Reading a Cupin Surface, One Side Chain at a Time

Let's begin with the surface that the binder covers. It lies on a cupin, a small barrel built of β-strands, and it is a mixed patch: strands carrying arginines and glutamates, a proline at the start of a loop, and a stretch rich in serine, threonine and glycine that runs into a second loop. The target is the Cupin 2 conserved barrel domain-containing protein from Microvirga, and the binder is a minibinder of 67 residues. Everything said here about structure and binding is computed from models, and none of it has been tested at the bench.

Target sequence: MESLNRRQTLLNIAVASVVLPFAPAAAQSSGSSEGREVAPGVRRVEYSKRETMIPNYKVVSMRDNIYQPGASTSGASMGNDMVCHMLEGELTVDTGAGDTLYKKGDVWSCAKGMPERSKNTGTTVAIMRVIDLLPG
Starting binder sequence: PIEPEEIRTLADAIEAFEQLNPSPEDLATGRRYAEGIAEEYADDPEIAANEYRFTYFTMRDYVRAKQ

Backbone model:
Amino acid sequence: MESLNRRQTLLNIAVASVVLPFAPAAAQSSGSSEGREVAPGVRRVEYSKRETMIPNYKVVSMRDNIYQPGASTSGASMGNDMVCHMLEGELTVDTGAGDTLYKKGDVWSCAKGMPERSKNTGTTVAIMRVIDLLPG
Amino acid sequence: PIEPEEIRTLADAIEAFEQLNPSPEDLATGRRYAEGIAEEYADDPEIAANEYRFTYFTMRDYVRAKQ
Repeated sequence: MESLNRRQTLLNIAVASVVLPFAPAAAQSSGSSEGREVAPGVRRVEYSKRETMIPNYKVVSMRDNIYQPGASTSGASMGNDMVCHMLEGELTVDTGAGDTLYKKGDVWSCAKGMPERSKNTGTTVAIMRVIDLLPG
Repeated sequence: PIEPEEIRTLADAIEAFEQLNPSPEDLATGRRYAEGIAEEYADDPEIAANEYRFTYFTMRDYVRAKQ
């Protein structure tokens, strides 16, 4: 039994529990993979954010980026250090030194300030797990 | 005009998207992504700022590929 979101109805005066048009956003969310679309063909799933015992990285955050075939993202300058890990599929990544193809199981890192262009040049879904390393 | 390095807030992100001169559909899409960032990272303004810039550059490439 999954969680049921009971909508409050108008039976009580509760000041306008405004139930917005459900269908557009909620239906879109309920009909797709978990997470939020952050670019055409790319969804992001946030997992956790935790304090660490690492003095230079007081916070760690983990998220997955899920790329449909052909989908791409780009960033001119990353805001923090991170470690990336391919969980599924493959991703062609350019961090400023040209393209590198990463496949399932591969791990790499990106430093704050580096660019990153990533594209799923394969034919199946690619999942890149990102562990953000945050000074706090 | 706003430079990408200056993007820090939802309003900045939307202004930056508008500067790309996108179609109405692409502007609506970019706004939706930016609004999602504002909701997801409401308590983390530095993370939100990084995400707005990430989304801006990705949408810039997407819009330019169609021009």

In the starting model, the binder lays two helices and a loop across this patch. From helix 2, Y33 covers the target's E37 to P40, while E40 and Y41 sit at the target's E46. In the loop, D44 pairs with the target's K49. From helix 3, E51 reaches the target's R44 and R63, and N50, F54, F57, T58 and D61 line up along the serine-rich stretch, with D61 also pairing with R117. M59 and Y62 rest on the target's P40. This starting design is the first current lead, and each candidate changes one residue of whichever design leads at the time.

The first candidate carries the edit Y33→W in helix 2. Its predicted affinity for the target, set against the current lead, is far lower. In the lead, Y33 hydrogen-bonds to the target's E37 and lies against E37, V38, A39 and P40. With tryptophan, the model finds no placement it can trust, so there are no new contacts to read. Tryptophan is also aromatic but bulkier, and perhaps it doesn't fit here. The lead stays as it was.

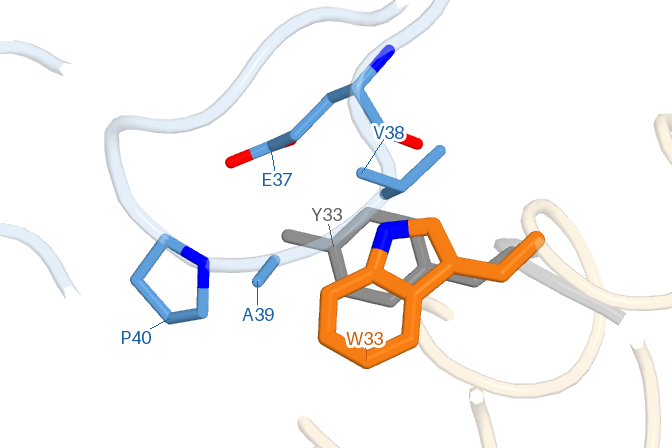
Y33→W in close-up, with the old side chain in gray, the new one in orange and the target's E37, V38, A39 and P40 in blue. Here and below, any dashes link polar atoms that lie close in one sampled model; the discussion ignores those that don't recur across predictions.

Next comes E40→W, also in helix 2. Think of it as a predicted downgrade to binding. The lead's E40 lies against the target's E46 even though both are negative. Tryptophan removes that clash of charge and still lies against E46, so the contacts alone don't explain the loss. One possible reason is that the target's arginines nearby favor a negative charge at this position. The edit is dropped.

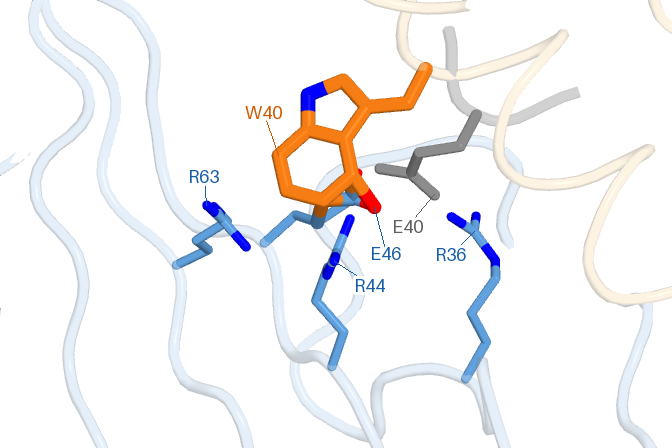
E40→W in close-up, with the target's R36, R44, E46 and R63.

Back at position 33, the candidate is Y33→V. This one is probably a much worse binder, by the model's estimate. Valine is small and has no hydroxyl, so it can't replace the tyrosine's hydrogen bond to the target's E37, and it offers far less surface to V38, A39 and P40. Again the model gives no dependable arrangement of the two proteins, which means the new contacts can't be described. Y33 remains.

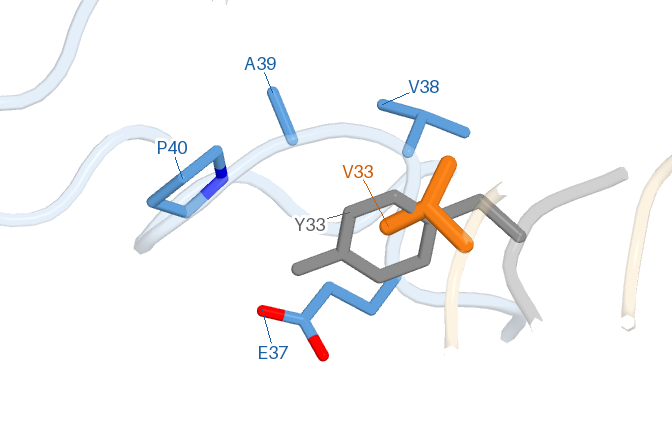
Y33→V in close-up, with the target's E37, V38, A39 and P40.

In helix 3, the candidate is E51→D. The predicted change in binding is a decrease. E51 forms salt bridges with the target's R44 and R63. Aspartate keeps both and adds R36, which sounds like a gain, but it also comes close to the negative E46, and the binder's M59 loses its contact with P40. The likely lesson is that the same charge on a shorter side chain isn't equivalent, because it has to sit differently to reach its partners. E51 stays in the lead.

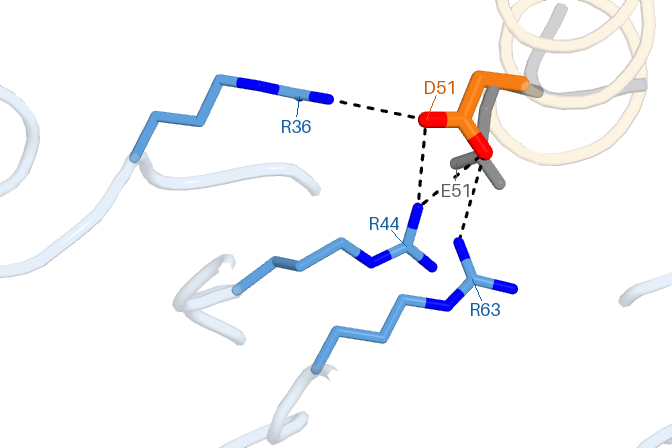
E51→D in close-up, with the target's R36, R44 and R63.

The loop supplies the next candidate, D44→P. Predicted affinity for the target is far lower than the lead's. D44 holds a salt bridge with the target's K49. Proline has no charge to offer the lysine, and it also stiffens the backbone, so either effect could contribute. The model reaches no reliable pose, and the two can't be separated. The lead keeps D44.

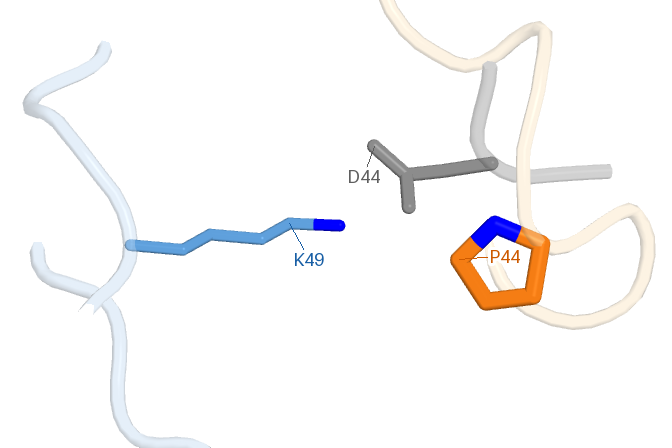
D44→P in close-up, with the target's K49.

Position 33 returns with Y33→L. Think of this edit as a downgrade in predicted binding, though not as steep a one as valine or tryptophan. Leucine still covers the target's E37, V38 and A39, but it loses P40 and the hydrogen bond to E37. Elsewhere, the binder's E40 and Y41 come off E46, and F57 comes off G75. Leucine is greasy enough to keep some packing, but it probably can't make up for the tyrosine's ring and hydroxyl. The lead is unchanged.

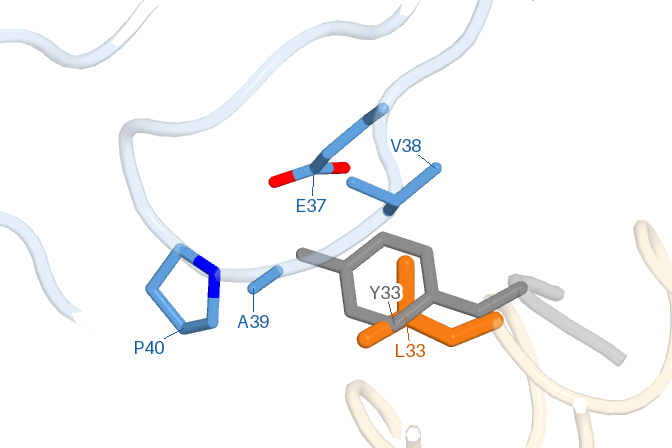
Y33→L in close-up, with the target's E37, V38, A39 and P40.

Now helix 3 again, with N50→Y. It is probably a worse binder, according to the prediction. N50 sits against the target's G79, and tyrosine keeps that contact while adding M78. So here is a larger side chain that touches more of the target and still ranks lower. The contacts don't say why; a bulky ring may simply be awkward against this loop. N50 is retained.

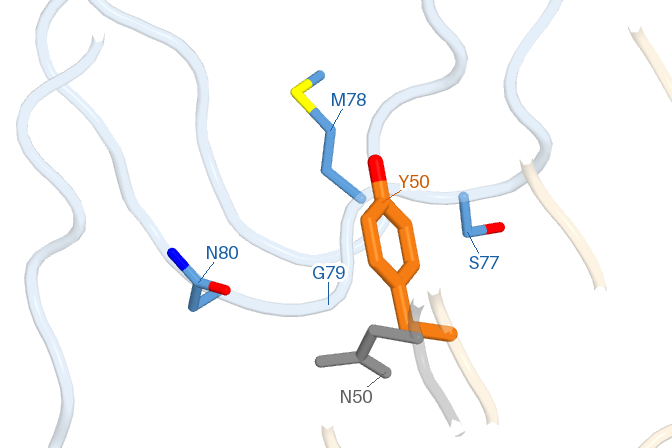
N50→Y in close-up, with the target's S77, M78, G79 and N80.

In helix 2, the candidate is Y41→M. The predicted change in binding is a decrease. Y41 hydrogen-bonds to the target's E46 and lies against it. Methionine can't make that bond, and it only grazes R44 and E46. The binder's E40 does pick up a salt bridge with the target's R36, but that evidently doesn't cover the cost in the model. The likely reason is the loss of a polar partner for E46. Y41 stays.

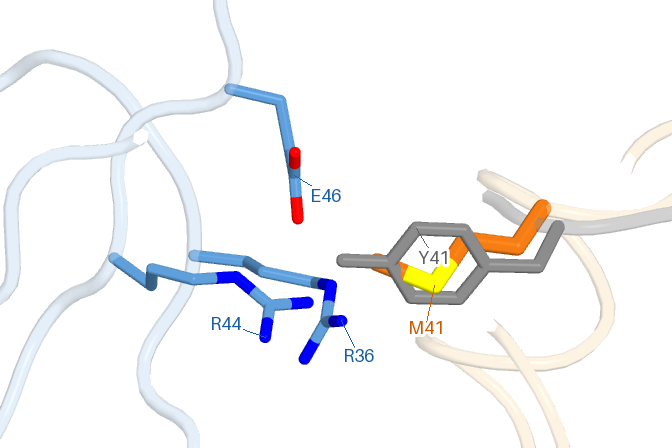
Y41→M in close-up, with the target's R36, R44 and E46.

The next candidate is F57→D, in helix 3. Predicted affinity for the target is higher than the current lead's. F57 lies against the target's G75 and A76. Aspartate keeps both contacts, and its side chain adds a hydrogen bond to the backbone of A76, while the binder's T58 loses its contact with A39. Strand and loop backbones often have polar groups to satisfy, and aspartate can probably do that where phenylalanine can't. This edit is carried forward, so the lead now has D57.

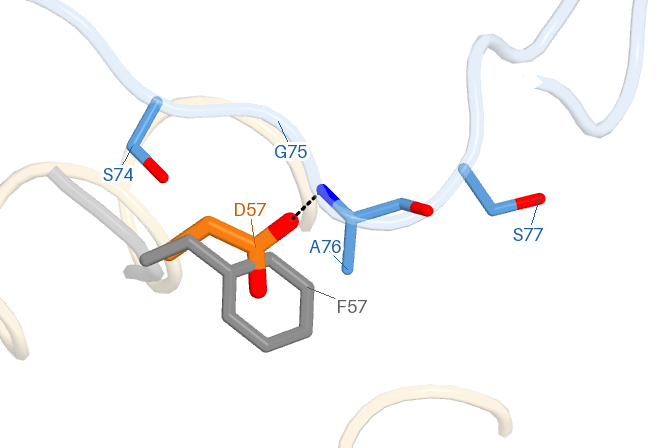
F57→D in close-up, with the target's S74, G75, A76 and S77.

On that new lead, the candidate is T29→R, in helix 2. Think of it as a predicted upgrade to binding. T29 has no steady contact with the target. Arginine, being much longer, reaches across to lie against P40, beside the binder's own M59 and Y62. Extra reach is the plausible reason, since nothing else in the contacts changes. This edit is kept too, and the lead now carries R29 along with D57.

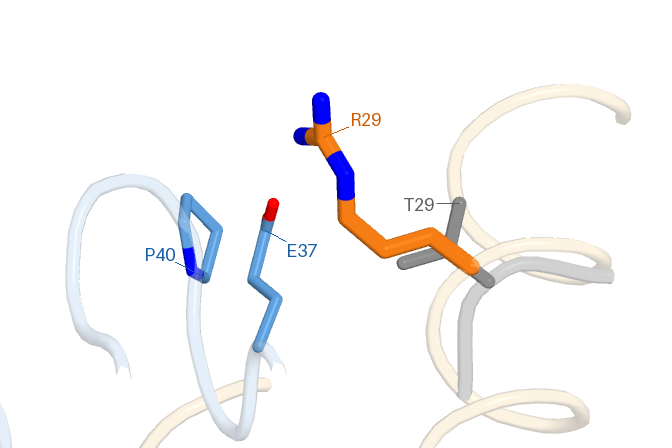
T29→R in close-up, with the target's E37 and P40.

Position 57 comes up again with D57→L. It is probably a much worse binder, as modeled. In the lead, the side chain of D57 hydrogen-bonds to the backbone of the target's A76, and its own backbone bonds to S74. Leucine still touches G75 and A76 but makes neither bond. The binder's F54 also loses S74, G75 and M78, while T55 and T58 gain contacts with V38 and A39. Leucine has no polar group for the A76 backbone, which fits the drop. D57 stays.

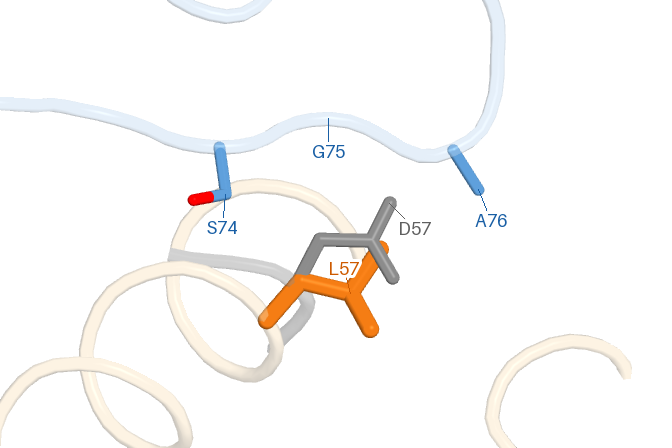
D57→L in close-up, with the target's S74, G75 and A76.

Then comes Y33→F, the most delicate change at this position, since it removes only the hydroxyl. The predicted change in binding is a decrease. Phenylalanine still covers the target's E37, V38, A39 and P40, but the hydrogen bond to E37 is gone. R29 now forms a salt bridge with E37, while E51 loses R63 and D57 loses its backbone bond to S74. The hydroxyl probably matters, though those shifts elsewhere may share the blame. The lead keeps Y33.

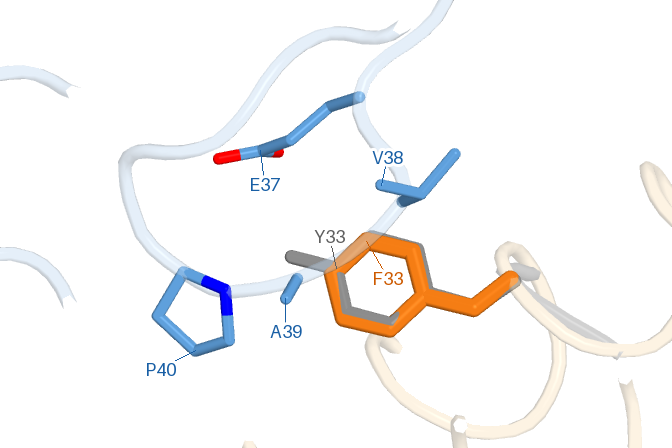
Y33→F in close-up, with the target's E37, V38, A39 and P40.

Still in helix 2, the candidate is G36→A. Predicted affinity is lower than the lead's. The glycine only just meets the target's R36, and alanine makes a firmer contact there. The binder's R29 also gains a salt bridge with E37, while E40 comes away from E46. On paper that looks like a fair trade, so the contacts don't account for the result. Even one added methyl may crowd a close approach. The glycine remains.

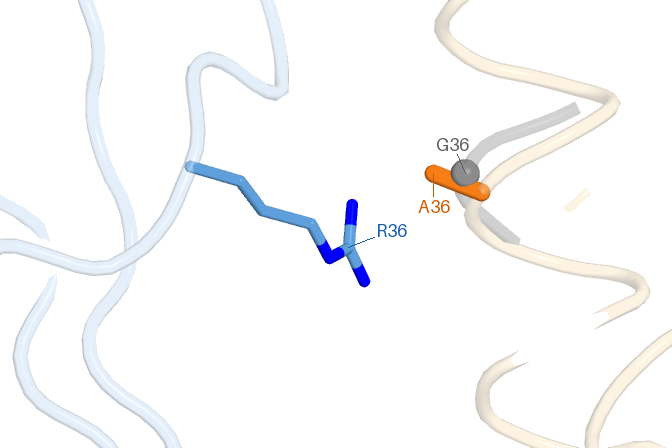
G36→A in close-up, with the target's R36.

At position 33 once more, the candidate is Y33→E. Think of this as a steep downgrade in predicted binding. Glutamate forms salt bridges with the target's R36 and R44 and lies against R36 and V38, but it gives up E37, A39 and P40. R29 moves onto E37 and A39, the binder's I47 touches the target's L134, and M59 loses P40. New salt bridges don't rescue it, probably because a negative charge is a poor neighbor for E37. Y33 holds its place.

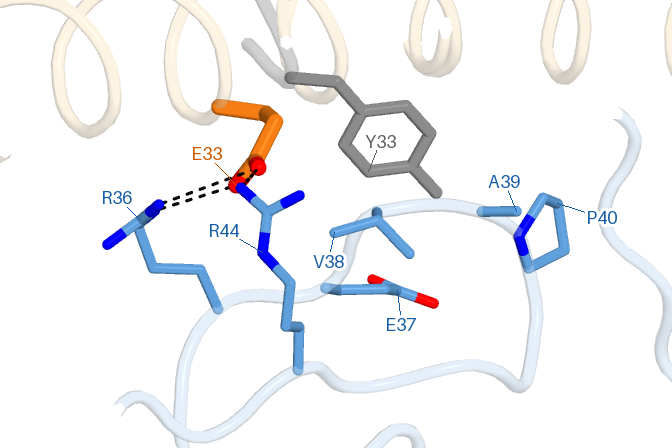
Y33→E in close-up, with the target's R36, E37, V38, A39, P40 and R44.

Helix 3 offers N50→R. It is probably a worse binder, by prediction. Arginine keeps the contact with the target's G79 and adds a hydrogen bond to N80, but it brings a positive charge close to R63. The binder's D57 gains contact with A76 and loses its backbone bond to S74. Repulsion between like charges is the simplest explanation, though the shift at D57 may contribute. N50 stays in the lead.

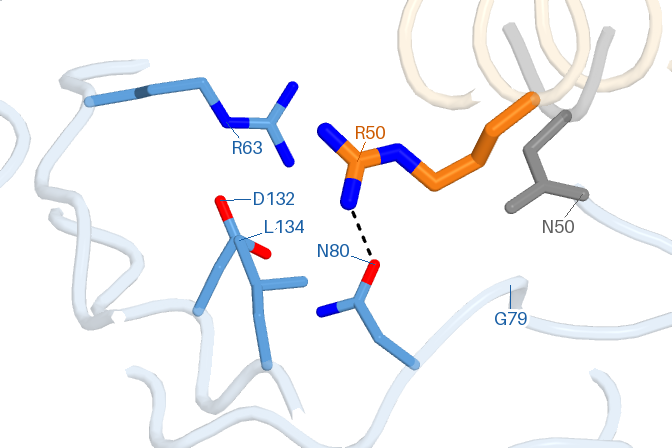
N50→R in close-up, with the target's R63, G79, N80, D132 and L134.

Now for D61→N in helix 3. The predicted change in binding is essentially none. D61 hydrogen-bonds to the target's S74 and pairs with R117. Asparagine keeps the bond to S74 but, being neutral, loses the salt bridge. Nearby, F54 trades T73 for S77, and D57 swaps its bonds to the backbone of A76 and from its own backbone to S74 for a side-chain bond to S74. Perhaps the charge at 61 adds little, or the other shifts offset its loss. The lead keeps D61.

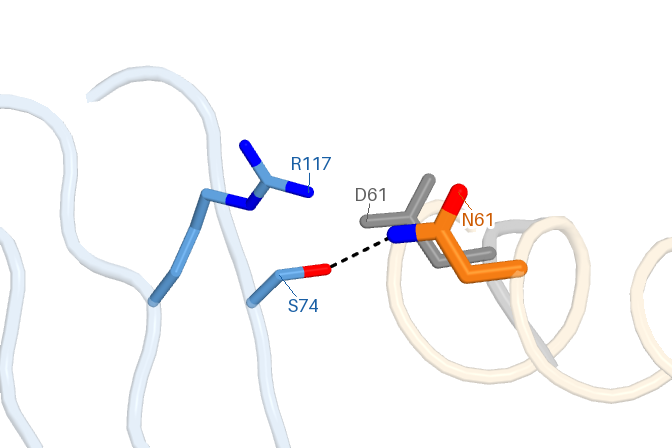
D61→N in close-up, with the target's S74 and R117.

The next candidate is F54→N, also in helix 3. Its predicted affinity is higher than the current lead's. F54 lies against the target's T73, S74, G75 and M78, and asparagine keeps only G75. D57 gains contact with S74 but loses its backbone bond there. Fewer contacts and a better rank don't explain each other, so caution is due; a small polar side chain may simply suit this serine-rich stretch better than a large greasy one. The edit is carried forward, and the lead now has R29, N54 and D57.

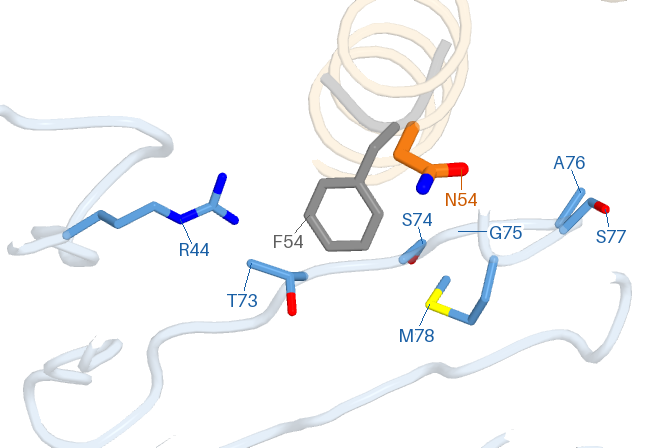
F54→N in close-up, with the target's R44, T73, S74, G75, A76, S77 and M78.

On this lead, the candidate is Y33→R. Think of it as a severe downgrade in predicted binding. Arginine touches the target's V38 but sits close to R44, positive against positive. It loses the hydrogen bond to E37 and the packing on E37, A39 and P40, and M59 also leaves P40. The binder's R29 gains a salt bridge with E37, which isn't enough. Charge repulsion and lost packing are both likely causes. Y33 stays.

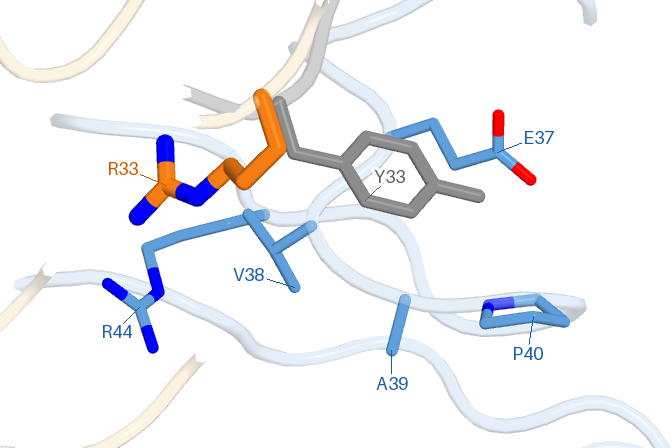
Y33→R in close-up, with the target's E37, V38, A39, P40 and R44.

The next candidate is N50→L in helix 3. It is probably a much worse binder, in the model's view. In this lead, the side chain of N50 hydrogen-bonds to the backbone of the target's S77 and G79 and lies against G79. Leucine keeps only the contact with G79, and R29 gains a salt bridge with E37. Leucine can't form those hydrogen bonds, which is the likely reason for the fall. The lead keeps N50.

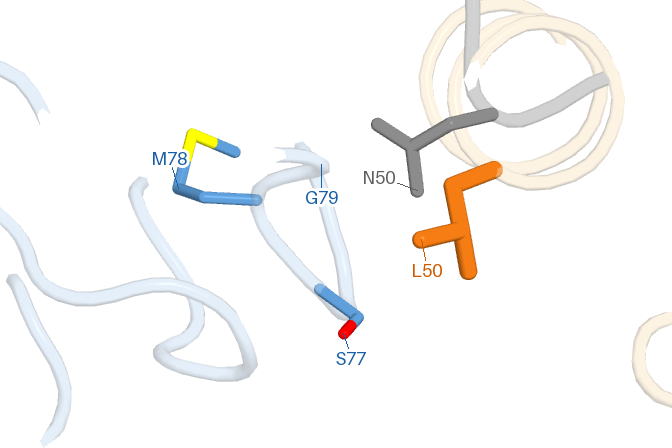
N50→L in close-up, with the target's S77, M78 and G79.

That was the last candidate, so the lead is now the overall best: the starting design with T29→R, F54→N and F57→D. It is predicted to bind far better than the start, and its modeled interface is a confident one.

Final binder sequence: PIEPEEIRTLADAIEAFEQLNPSPEDLARGRRYAEGIAEEYADDPEIAANEYRNTYDTMRDYVRAKQ

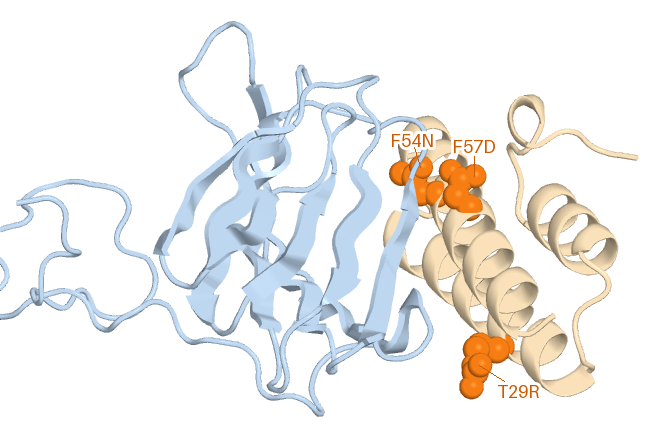
The whole final complex, with the target in pale blue, the binder in pale orange and the side chains that differ from the start shown as orange spheres.

So what does this target want from a binder? The predictions favor a tyrosine at position 33 above all. It covers the target's E37 to P40 and bonds to E37, and every replacement ranks lower, whether greasy, charged, larger or smaller. Even phenylalanine falls short, so the ring and the hydroxyl both seem to count.

Along the target's serine-rich stretch and the loop after it, the predictions favor compact polar side chains that can bond to the backbone. Aspartate at 57 does better than phenylalanine or leucine, and asparagine at 50 does better than tyrosine, arginine or leucine. Asparagine at 54 also ranks above phenylalanine, though its contacts don't show why.

Around the charged residues, it pays to match both charge and length. Glutamate at 51 suits the target's R44 and R63 better than aspartate does. Aspartate at 44 faces K49, and proline there fares badly. Tyrosine at 41 gives E46 a polar partner that methionine can't. Glutamate at 40 is favored over tryptophan, and glycine at 36 over alanine, for reasons that stay unclear. At 61, a hydrogen bond to S74 seems to suffice, with or without the charge facing R117. At the edge, a long arginine at 29 reaches P40 where threonine doesn't.

What to avoid, then, is a greasy side chain where the target's backbone offers hydrogen bonds, a positive charge near R44 or R63, and the assumption that more contact means better binding. Tyrosine at 50 touches more of the target and is predicted to do worse; asparagine at 54 touches less and is predicted to do better.